# Fitting an antibody to the small subunit of nitrite reductase

How does an antibody grip a surface made mostly of loops, where charged side chains, exposed backbone and oily patches lie side by side? Polar groups that give up water need new partners, while nonpolar ones need a close fit. That is the problem posed by this site on the small subunit of Sphingobacterium nitrite reductase.

Target: MLQWYQVDKTSSYQINQIYEVKAGNHRICIVHDDSGWRAFSRKCPHAGASFVTGWCEGEDLVCSYHRHRFNLNTGKGCSVQGNFIKIYPTRVEDSVLFVGIETSRSFFTQLFK

Starting antibody Fv: VH: QVQLLESGAELARPGASVKLSCKASGYTFTDYFMQWVRQRPGQGLEWIGAIDPSEDLTRYSQKFKGKATLTADTSSSTASMQLSSLASEDSAVYYCARRKLSLDYWGQGTSVTVSS VL: DIQMTQSPSSLSASLGGKVTITCKANQDISNYVAWYQHKPGKGPRLLIYYADILESGISSRFSGSGSGRDYSFSISNLEPEDAATYYCLQHAGRTVTFGGGTKLEIK

The predicted pose of the binder on its target:
Amino acid sequence: MLQWYQVDKTSSYQINQIYEVKAGNHRICIVHDDSGWRAFSRKCPHAGASFVTGWCEGEDLVCSYHRHRFNLNTGKGCSVQGNFIKIYPTRVEDSVLFVGIETSRSFFTQLFK
Amino acid sequence: QVQLLESGAELARPGASVKLSCKASGYTFTDYFMQWVRQRPGQGLEWIGAIDPSEDLTRYSQKFKGKATLTADTSSSTASMQLSSLASEDSAVYYCARRKLSLDYWGQGTSVTVSS
Amino acid sequence: DIQMTQSPSSLSASLGGKVTITCKANQDISNYVAWYQHKPGKGPRLLIYYADILESGISSRFSGSGSGRDYSFSISNLEPEDAATYYCLQHAGRTVTFGGGTKLEIK
Repeated sequence: MLQWYQVDKTSSYQINQIYEVKAGNHRICIVHDDSGWRAFSRKCPHAGASFVTGWCEGEDLVCSYHRHRFNLNTGKGCSVQGNFIKIYPTRVEDSVLFVGIETSRSFFTQLFK
Repeated sequence: QVQLLESGAELARPGASVKLSCKASGYTFTDYFMQWVRQRPGQGLEWIGAIDPSEDLTRYSQKFKGKATLTADTSSSTASMQLSSLASEDSAVYYCARRKLSLDYWGQGTSVTVSS
Repeated sequence: DIQMTQSPSSLSASLGGKVTITCKANQDISNYVAWYQHKPGKGPRLLIYYADILESGISSRFSGSGSGRDYSFSISNLEPEDAATYYCLQHAGRTVTFGGGTKLEIK
């Protein structure tokens, strides 16, 4: 079930800088680039480095460790990597950034009791 | 409606080769990796290898190097696996599976039986 | 390579009950773990990925949790069709690695 979480005012973040943020109880990364707001999983799947130390090159996210690359639209790692990262939808309302996150919480099962 | 349709059951003698196919539909074939997984009778799932159809780049489990050869034909959206020098331990059900973040869509499985 | 140790290897539970299955990785896999249901004669079915994301069309009776190296999967309000073998899978690396599986019987 997709839920939208408020992150912060868009003015809190510098363009082209990756931030680790909380969206509800989830720790994720965001960046504001030429294509808009991007949200993605916090850690590179290879070696677990936080993407906060990485950077963007065009449509690619580059991990600072080992220069692993991921497409920011699809999450696909390059061919030799063979992996993916999670990409989250974003929206801006009244200059506030929101991130959409799905979760498998048992809390939702109890809502129908 | 992503679908992976695998080829039919194979019966082979020891030392022979077989080629299994996996026809993909409902998505852009070159956007995802294709994986191959087997299950021997009474055992768990084993990863065999993967191919990126966009670059024809393959990767194999060390156990299956020399045993399995993966190919992809983008014009027919079909991934194939050739198993060579078949032995009784190669009798198993073989699956293809699409990899997005995880292995989200699977074929129905192809049974390979190796008997003398 | 990343190894996944899944436990228990089998378990039996009553209808309407709850079960929990665990997987431990030999290194931090940063939530890149999935859970599958596998029944004889069918391909495996993805239930949960990225530790706790429910696959589309899958009942919310299934849930996942964990972090780092330690991950759990649970089924609540057990139904007869939940009898199956369940597998964890790490999807962090260039290769993928399955846990050994857990056979669930409903009594």

All structures and outcomes here are computed predictions, untested by experiment. Numbering runs sequentially along each chain, not by an antibody scheme. Antibody residues are labelled heavy-chain or light-chain; unlabelled residues in the text belong to the target. Each round modifies the parent, the best design so far.

## Round 1: light-chain aspartate 28 to tyrosine, alanine 92 to methionine

The aspartate forms a salt bridge with Lys43. The alanine rests on Pro45, its backbone hydrogen-bonding to Asn83. Would these swaps be a gain or a loss for binding?

Result: A large predicted loss, with no reliable placement on the target. Lost charge pairing or crowding near Pro45 could be responsible.

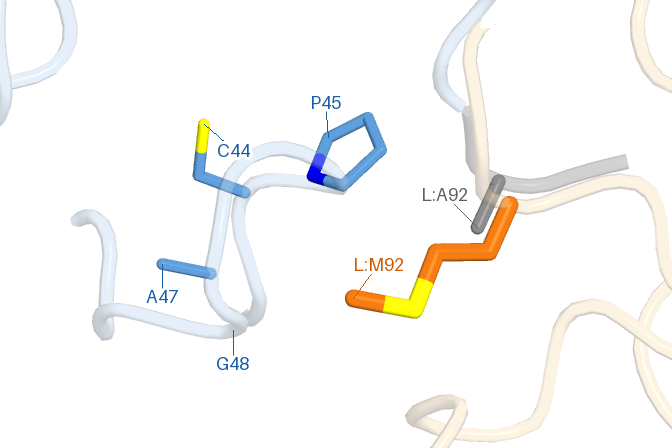
Light-chain alanine 92 to methionine near target Cys44 and Pro45, with the old side chain gray, the new one orange and target residues blue. Only one of the repeated predictions is pictured each time, with dashes for its possible hydrogen bonds; the text goes by what most predictions agree on, which may be fewer bonds.

## Round 2: light-chain aspartate 52 to lysine

This aspartate only grazes His26. Does the lysine variant hold on more tightly?

Result: Seemingly not; its predicted grip loosens sharply, and its position becomes uncertain. So faint a contact hardly explains this, though the charge reversal may matter.

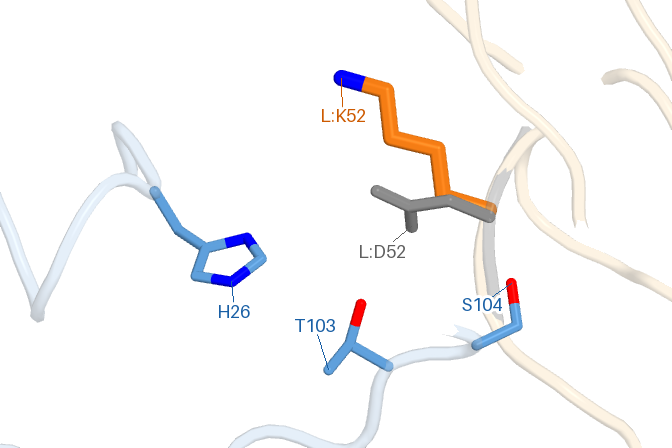
Light-chain aspartate 52 to lysine, overlaid on the parent's pose near target His26 and Ser104.

## Round 3: light-chain glycine 93 to serine

The glycine brushes Gln81, Gly82 and Asn83. Does serine favour binding or disfavour it?

Result: Neither, the prediction suggests, so the parent stays. Serine just skims Asn83, while light-chain Ile53 reaches Glu102 and light-chain Arg94 reaches Gly82. The hydroxyl apparently fits but finds no partner.

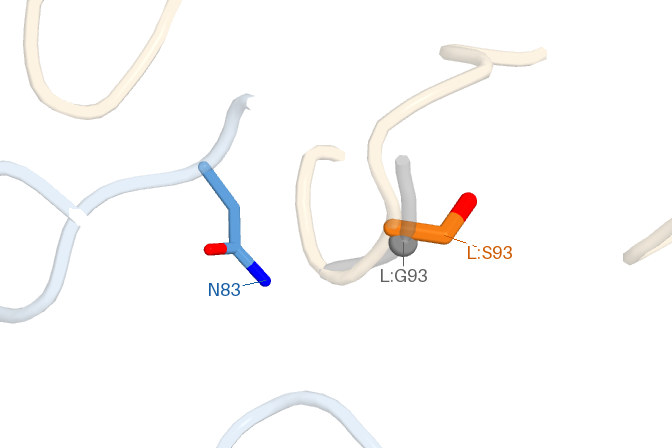
Light-chain glycine 93 to serine beside target Asn83.

## Round 4: light-chain tyrosine 32 to arginine, isoleucine 53 to leucine

The tyrosine hydrogen-bonds to Ser41 and the Lys43 backbone, and lies against Pro45 and Ile85. The isoleucine touches Lys86. Gain or loss?

Result: A heavy predicted loss, without a dependable pose. Arginine probably mimics the ring poorly, though leucine's share is unknown.

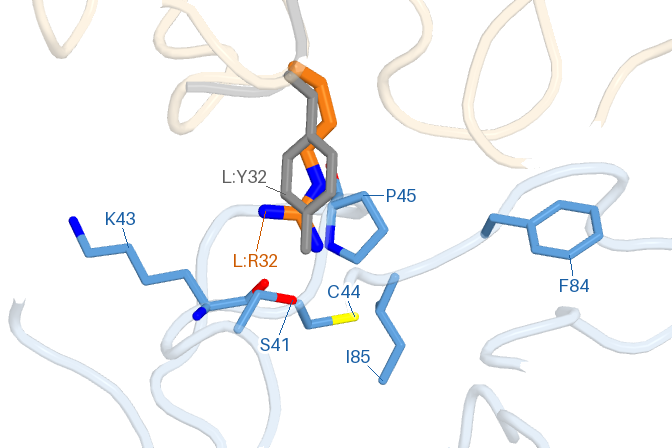
Light-chain tyrosine 32 to arginine, overlaid on the parent's pose near target Ser41, Lys43, Pro45 and Ile85.

## Round 5: light-chain serine 30 to lysine, alanine 92 to serine

Serine 30 of the light chain touches Lys43, and the alanine meets Pro45 and Asn83. Does this variant hold on more tightly?

Result: Seemingly not; its predicted grip is far looser, with no settled pose. Lysine might repel Lys43, or a hydroxyl might sit badly against Pro45.

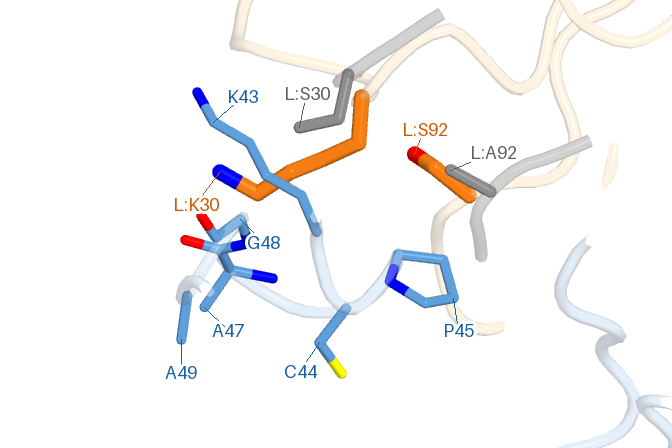
Light-chain serine 30 to lysine and alanine 92 to serine, overlaid on the parent's pose near target Lys43 and Pro45.

## Round 6: light-chain glycine 93 to glutamate

Again, the glycine lightly touches Gln81, Gly82 and Asn83. Does glutamate favour binding or disfavour it?

Result: Favours it, as modelled, and this becomes the parent. Glutamate hydrogen-bonds to His46. The extra Glu102 and Gly82 contacts from round 3 also appear, but they brought no benefit then, so reaching His46 is the likelier explanation.

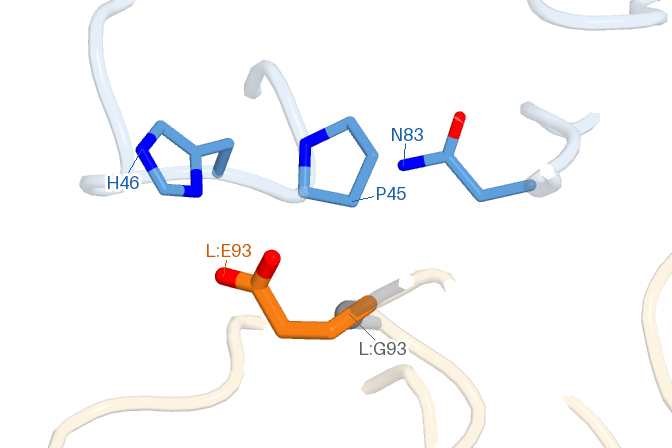
Light-chain glycine 93 to glutamate near target Pro45, His46 and Asn83.

## Round 7: heavy-chain arginine 59 to tyrosine

This CDR-H2 arginine makes no lasting contact with the target. Would tyrosine be a gain or a loss?

Result: A large predicted loss, with no convincing pose. Contacts do not explain it; perhaps arginine supports the neighbouring loops.

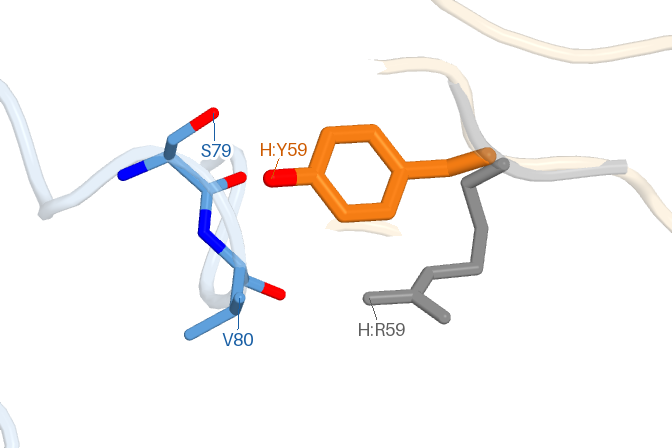
Heavy-chain arginine 59 to tyrosine, overlaid on the parent's pose near target Ser79 and Val80.

## Round 8: heavy-chain aspartate 52 to glutamate, light-chain serine 30 to glutamine

The aspartate pairs with Lys76 and hydrogen-bonds to Ser79, while the serine touches Lys43. Does the variant hold on more tightly?

Result: Seemingly not; the computed grip weakens greatly and placement is doubtful. Both side chains lengthen, and either could overshoot its partner.

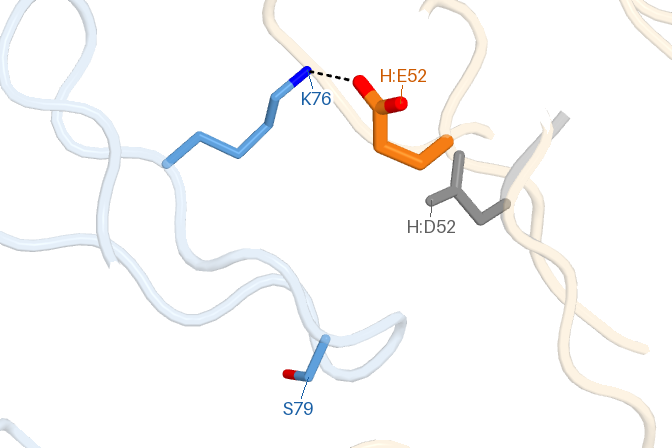
Heavy-chain aspartate 52 to glutamate beside target Lys76 and Ser79.

## Round 9: heavy-chain phenylalanine 33 to asparagine, lysine 100 to asparagine

The phenylalanine nestles against Lys76, Gly82, Asn83 and Phe84; the lysine also leans on Phe84. Do the swaps favour binding or disfavour it?

Result: They strongly disfavour it in the prediction. Both asparagines make only glancing contacts. Heavy-chain Thr30 loses its backbone hydrogen bond to Lys76, and heavy-chain Arg99 trades Asn83 for Phe84. Small amides probably cover too little surface.

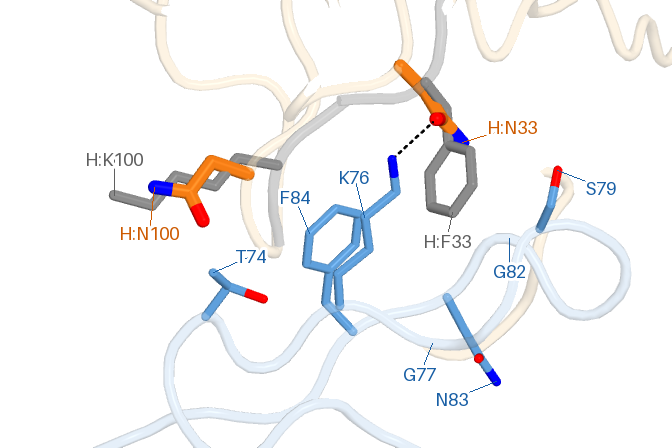
Heavy-chain phenylalanine 33 and lysine 100, each changed to asparagine, near target Lys76, Gly82 and Phe84.

## Round 10: light-chain glutamate 93 to serine, arginine 94 to histidine

The glutamate bonds to His46. The arginine hydrogen-bonds to the backbone of Val80 and Gln81 and touches Gly82. Gain or loss?

Result: A plain predicted loss. Serine only skims Asn83, and histidine keeps just Gly82. Light-chain Asp28 also releases Lys43, and light-chain Ile53 leaves Lys86. The shorter residues seem unable to sustain the hydrogen bonds.

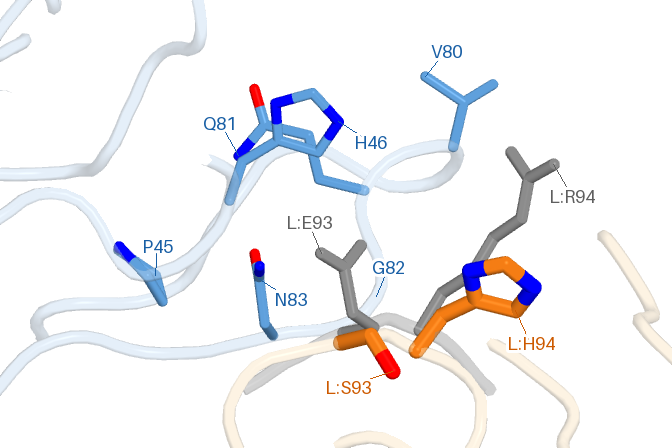
Light-chain glutamate 93 to serine and arginine 94 to histidine near target His46, Val80 and Gly82.

## Round 11: heavy-chain tyrosine 32 to phenylalanine, aspartate 52 to glutamate

The tyrosine rests on Phe84, and the aspartate engages Lys76 and Ser79. Does this variant hold on more tightly?

Result: Seemingly not; predicted binding falls steeply, leaving no trustworthy pose. Glutamate is shared with round 8, which casts suspicion on its extra length without isolating it.

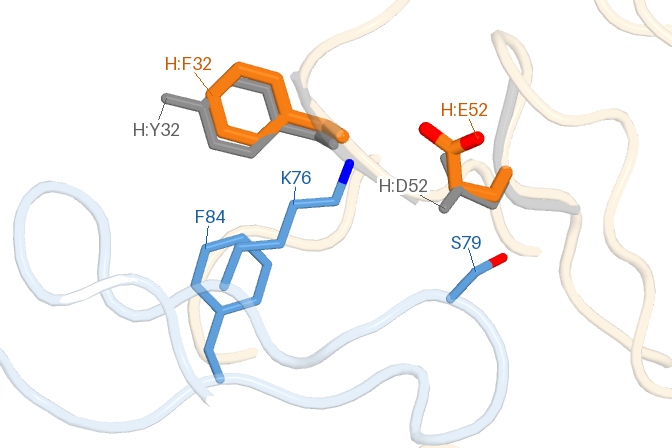
Heavy-chain tyrosine 32 to phenylalanine and aspartate 52 to glutamate, overlaid on the parent's pose near target Lys76, Ser79 and Phe84.

## Round 12: heavy-chain leucine 101 to lysine

This CDR-H3 leucine lies across Phe84, Ile85 and Lys86. Does lysine favour binding or disfavour it?

Result: It strongly disfavours predicted binding, and the pose is unresolved. A positive charge probably suits neither the oily surface nor nearby Lys86.

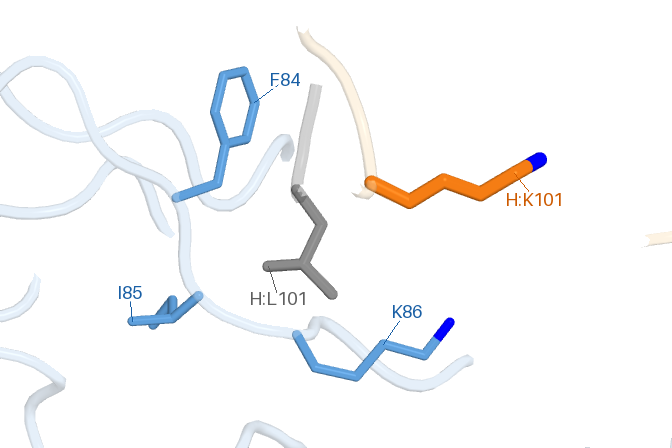
Heavy-chain leucine 101 to lysine, overlaid on the parent's pose near target Phe84, Ile85 and Lys86.

## Round 13: heavy-chain aspartate 31 to glutamate, light-chain arginine 94 to leucine

The aspartate grazes Lys76 and Phe84, while the arginine bonds to the Val80 and Gln81 backbone. Gain or loss?

Result: A large predicted loss, with uncertain placement. Leucine's side chain cannot donate hydrogen bonds, a plausible cause, though glutamate may contribute.

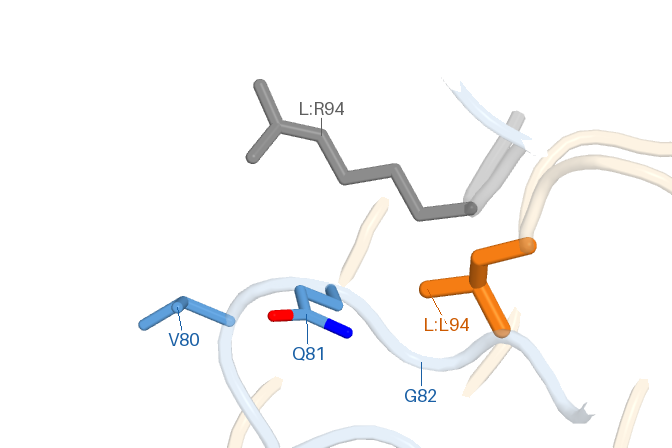
Light-chain arginine 94 to leucine near target Val80, Gln81 and Gly82.

## Round 14: heavy-chain phenylalanine 33 to asparagine

The ring contacts Lys76, Gly82, Asn83 and Phe84. With this swap alone, does the antibody hold on more tightly?

Result: Seemingly not; its predicted grip loosens greatly. Asparagine merely brushes Lys76 and Gly82, and heavy-chain Thr30 again loses its bond. New hydrogen bonds, from heavy-chain Glu55 to Ser79 and light-chain Tyr49 to Lys86, do not compensate. Removing the ring could by itself account for round 9.

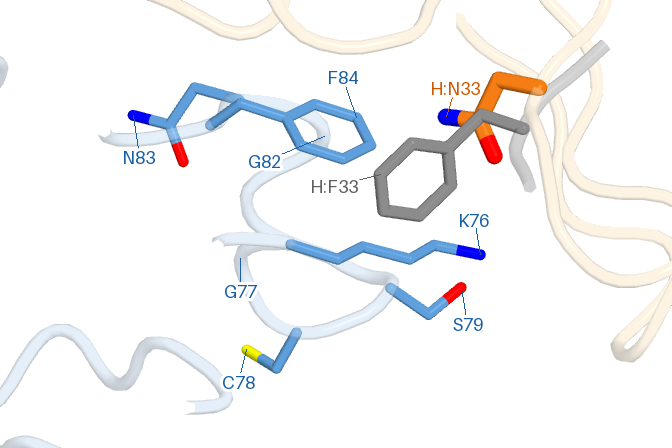
Heavy-chain phenylalanine 33 to asparagine near target Lys76, Gly82, Asn83 and Phe84.

## Round 15: light-chain tyrosine 32 to methionine

The tyrosine bonds to Ser41 and Lys43 and covers Pro45 and Ile85. Does methionine favour binding or disfavour it?

Result: It sharply disfavours modelled binding, and no clear pose emerges. Nonpolar bulk apparently cannot replace a flat ring bearing a hydroxyl.

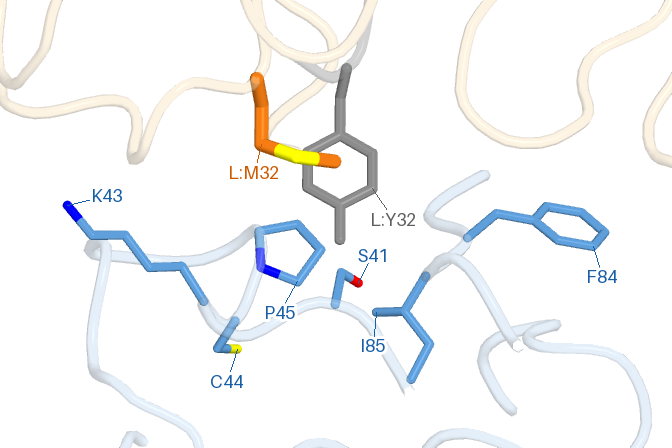
Light-chain tyrosine 32 to methionine near target Ser41, Lys43, Pro45 and Ile85.

## Round 16: light-chain tyrosine 32 to leucine, tyrosine 49 to methionine

The first tyrosine spans Ser41, Lys43, Pro45 and Ile85; the second, in the framework, skims Lys86 and Glu102. Gain or loss?

Result: A large predicted loss, without a reliable pose. Round 15 suggests that losing light-chain Tyr32 is enough, leaving the framework swap unjudged.

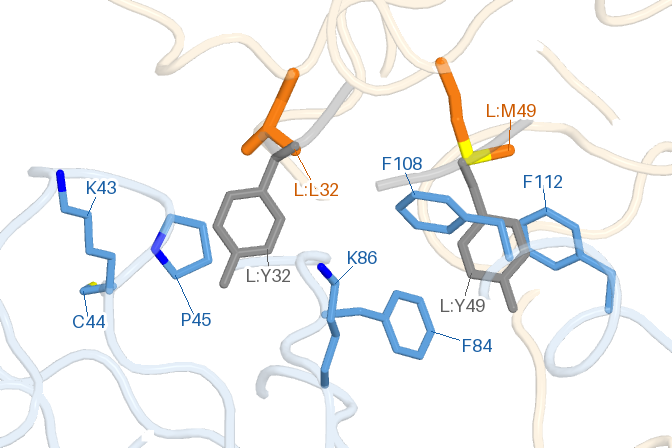
Light-chain tyrosine 32 to leucine and tyrosine 49 to methionine near target Lys43, Pro45 and Lys86.

## Round 17: heavy-chain lysine 100 to glycine, light-chain isoleucine 53 to tyrosine

The lysine leans on Phe84, and the isoleucine touches Lys86 and Glu102. Does this variant hold on more tightly?

Result: Seemingly yes; predicted binding improves, and both swaps are kept. Glycine scarcely reaches Phe84, but tyrosine lies against Lys86, Tyr88 and Ile101 and hydrogen-bonds to Tyr88. That wider footprint may help, as may shedding a positive charge; neither swap is tested alone.

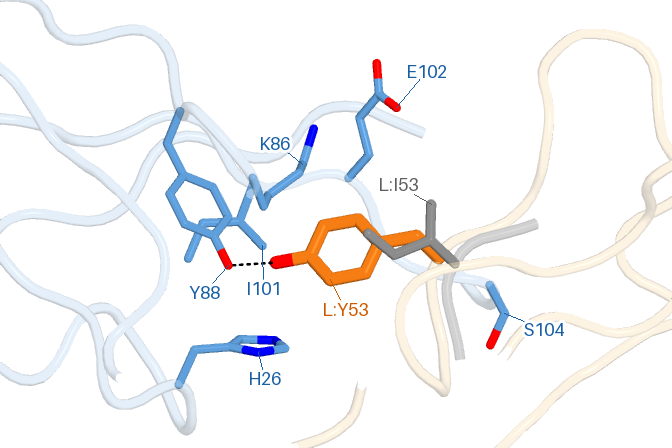
Light-chain isoleucine 53 to tyrosine near target Lys86, Tyr88 and Ile101.

## What this target wants

The best design carries light-chain glycine 93 to glutamate, light-chain isoleucine 53 to tyrosine and heavy-chain lysine 100 to glycine. It is predicted to improve on the start, with moderate confidence in its interface.

Final design: VH: QVQLLESGAELARPGASVKLSCKASGYTFTDYFMQWVRQRPGQGLEWIGAIDPSEDLTRYSQKFKGKATLTADTSSSTASMQLSSLASEDSAVYYCARRGLSLDYWGQGTSVTVSS VL: DIQMTQSPSSLSASLGGKVTITCKANQDISNYVAWYQHKPGKGPRLLIYYADYLESGISSRFSGSGSGRDYSFSISNLEPEDAATYYCLQHAERTVTFGGGTKLEIK

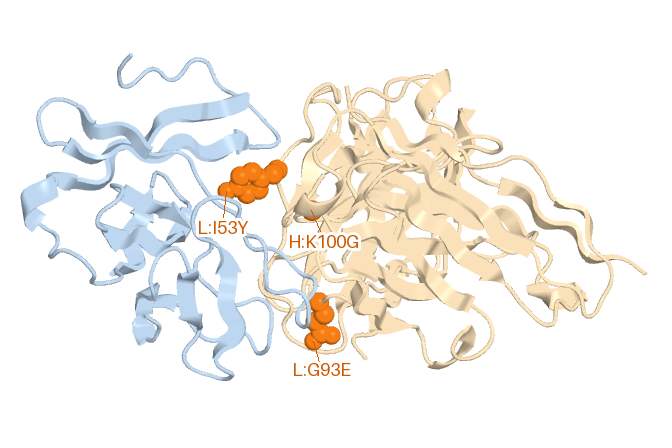
The final complex, with the target pale blue, the antibody pale orange and changed side chains as orange spheres.

The predictions favour a core of heavy-chain Phe33 and Leu101, aromatic and aliphatic cover around Phe84, together with light-chain Tyr32, whose ring and hydroxyl suit the surface by Ser41 and Pro45. Less certainly, since the evidence comes from paired swaps, they favour short, acidic heavy-chain Asp52 at Lys76, small light-chain Ala92 at Pro45, light-chain Arg94 bonding to the backbone around Val80, and light-chain Tyr53 reaching Tyr88. Light-chain Glu93 is favoured too, although its His46 bond is not evident in the final model.

They weigh against stripping the core rings, putting positive charge beside Lys86, and assuming that residues with little contact, such as light-chain Asp52 and heavy-chain Arg59, are free to change.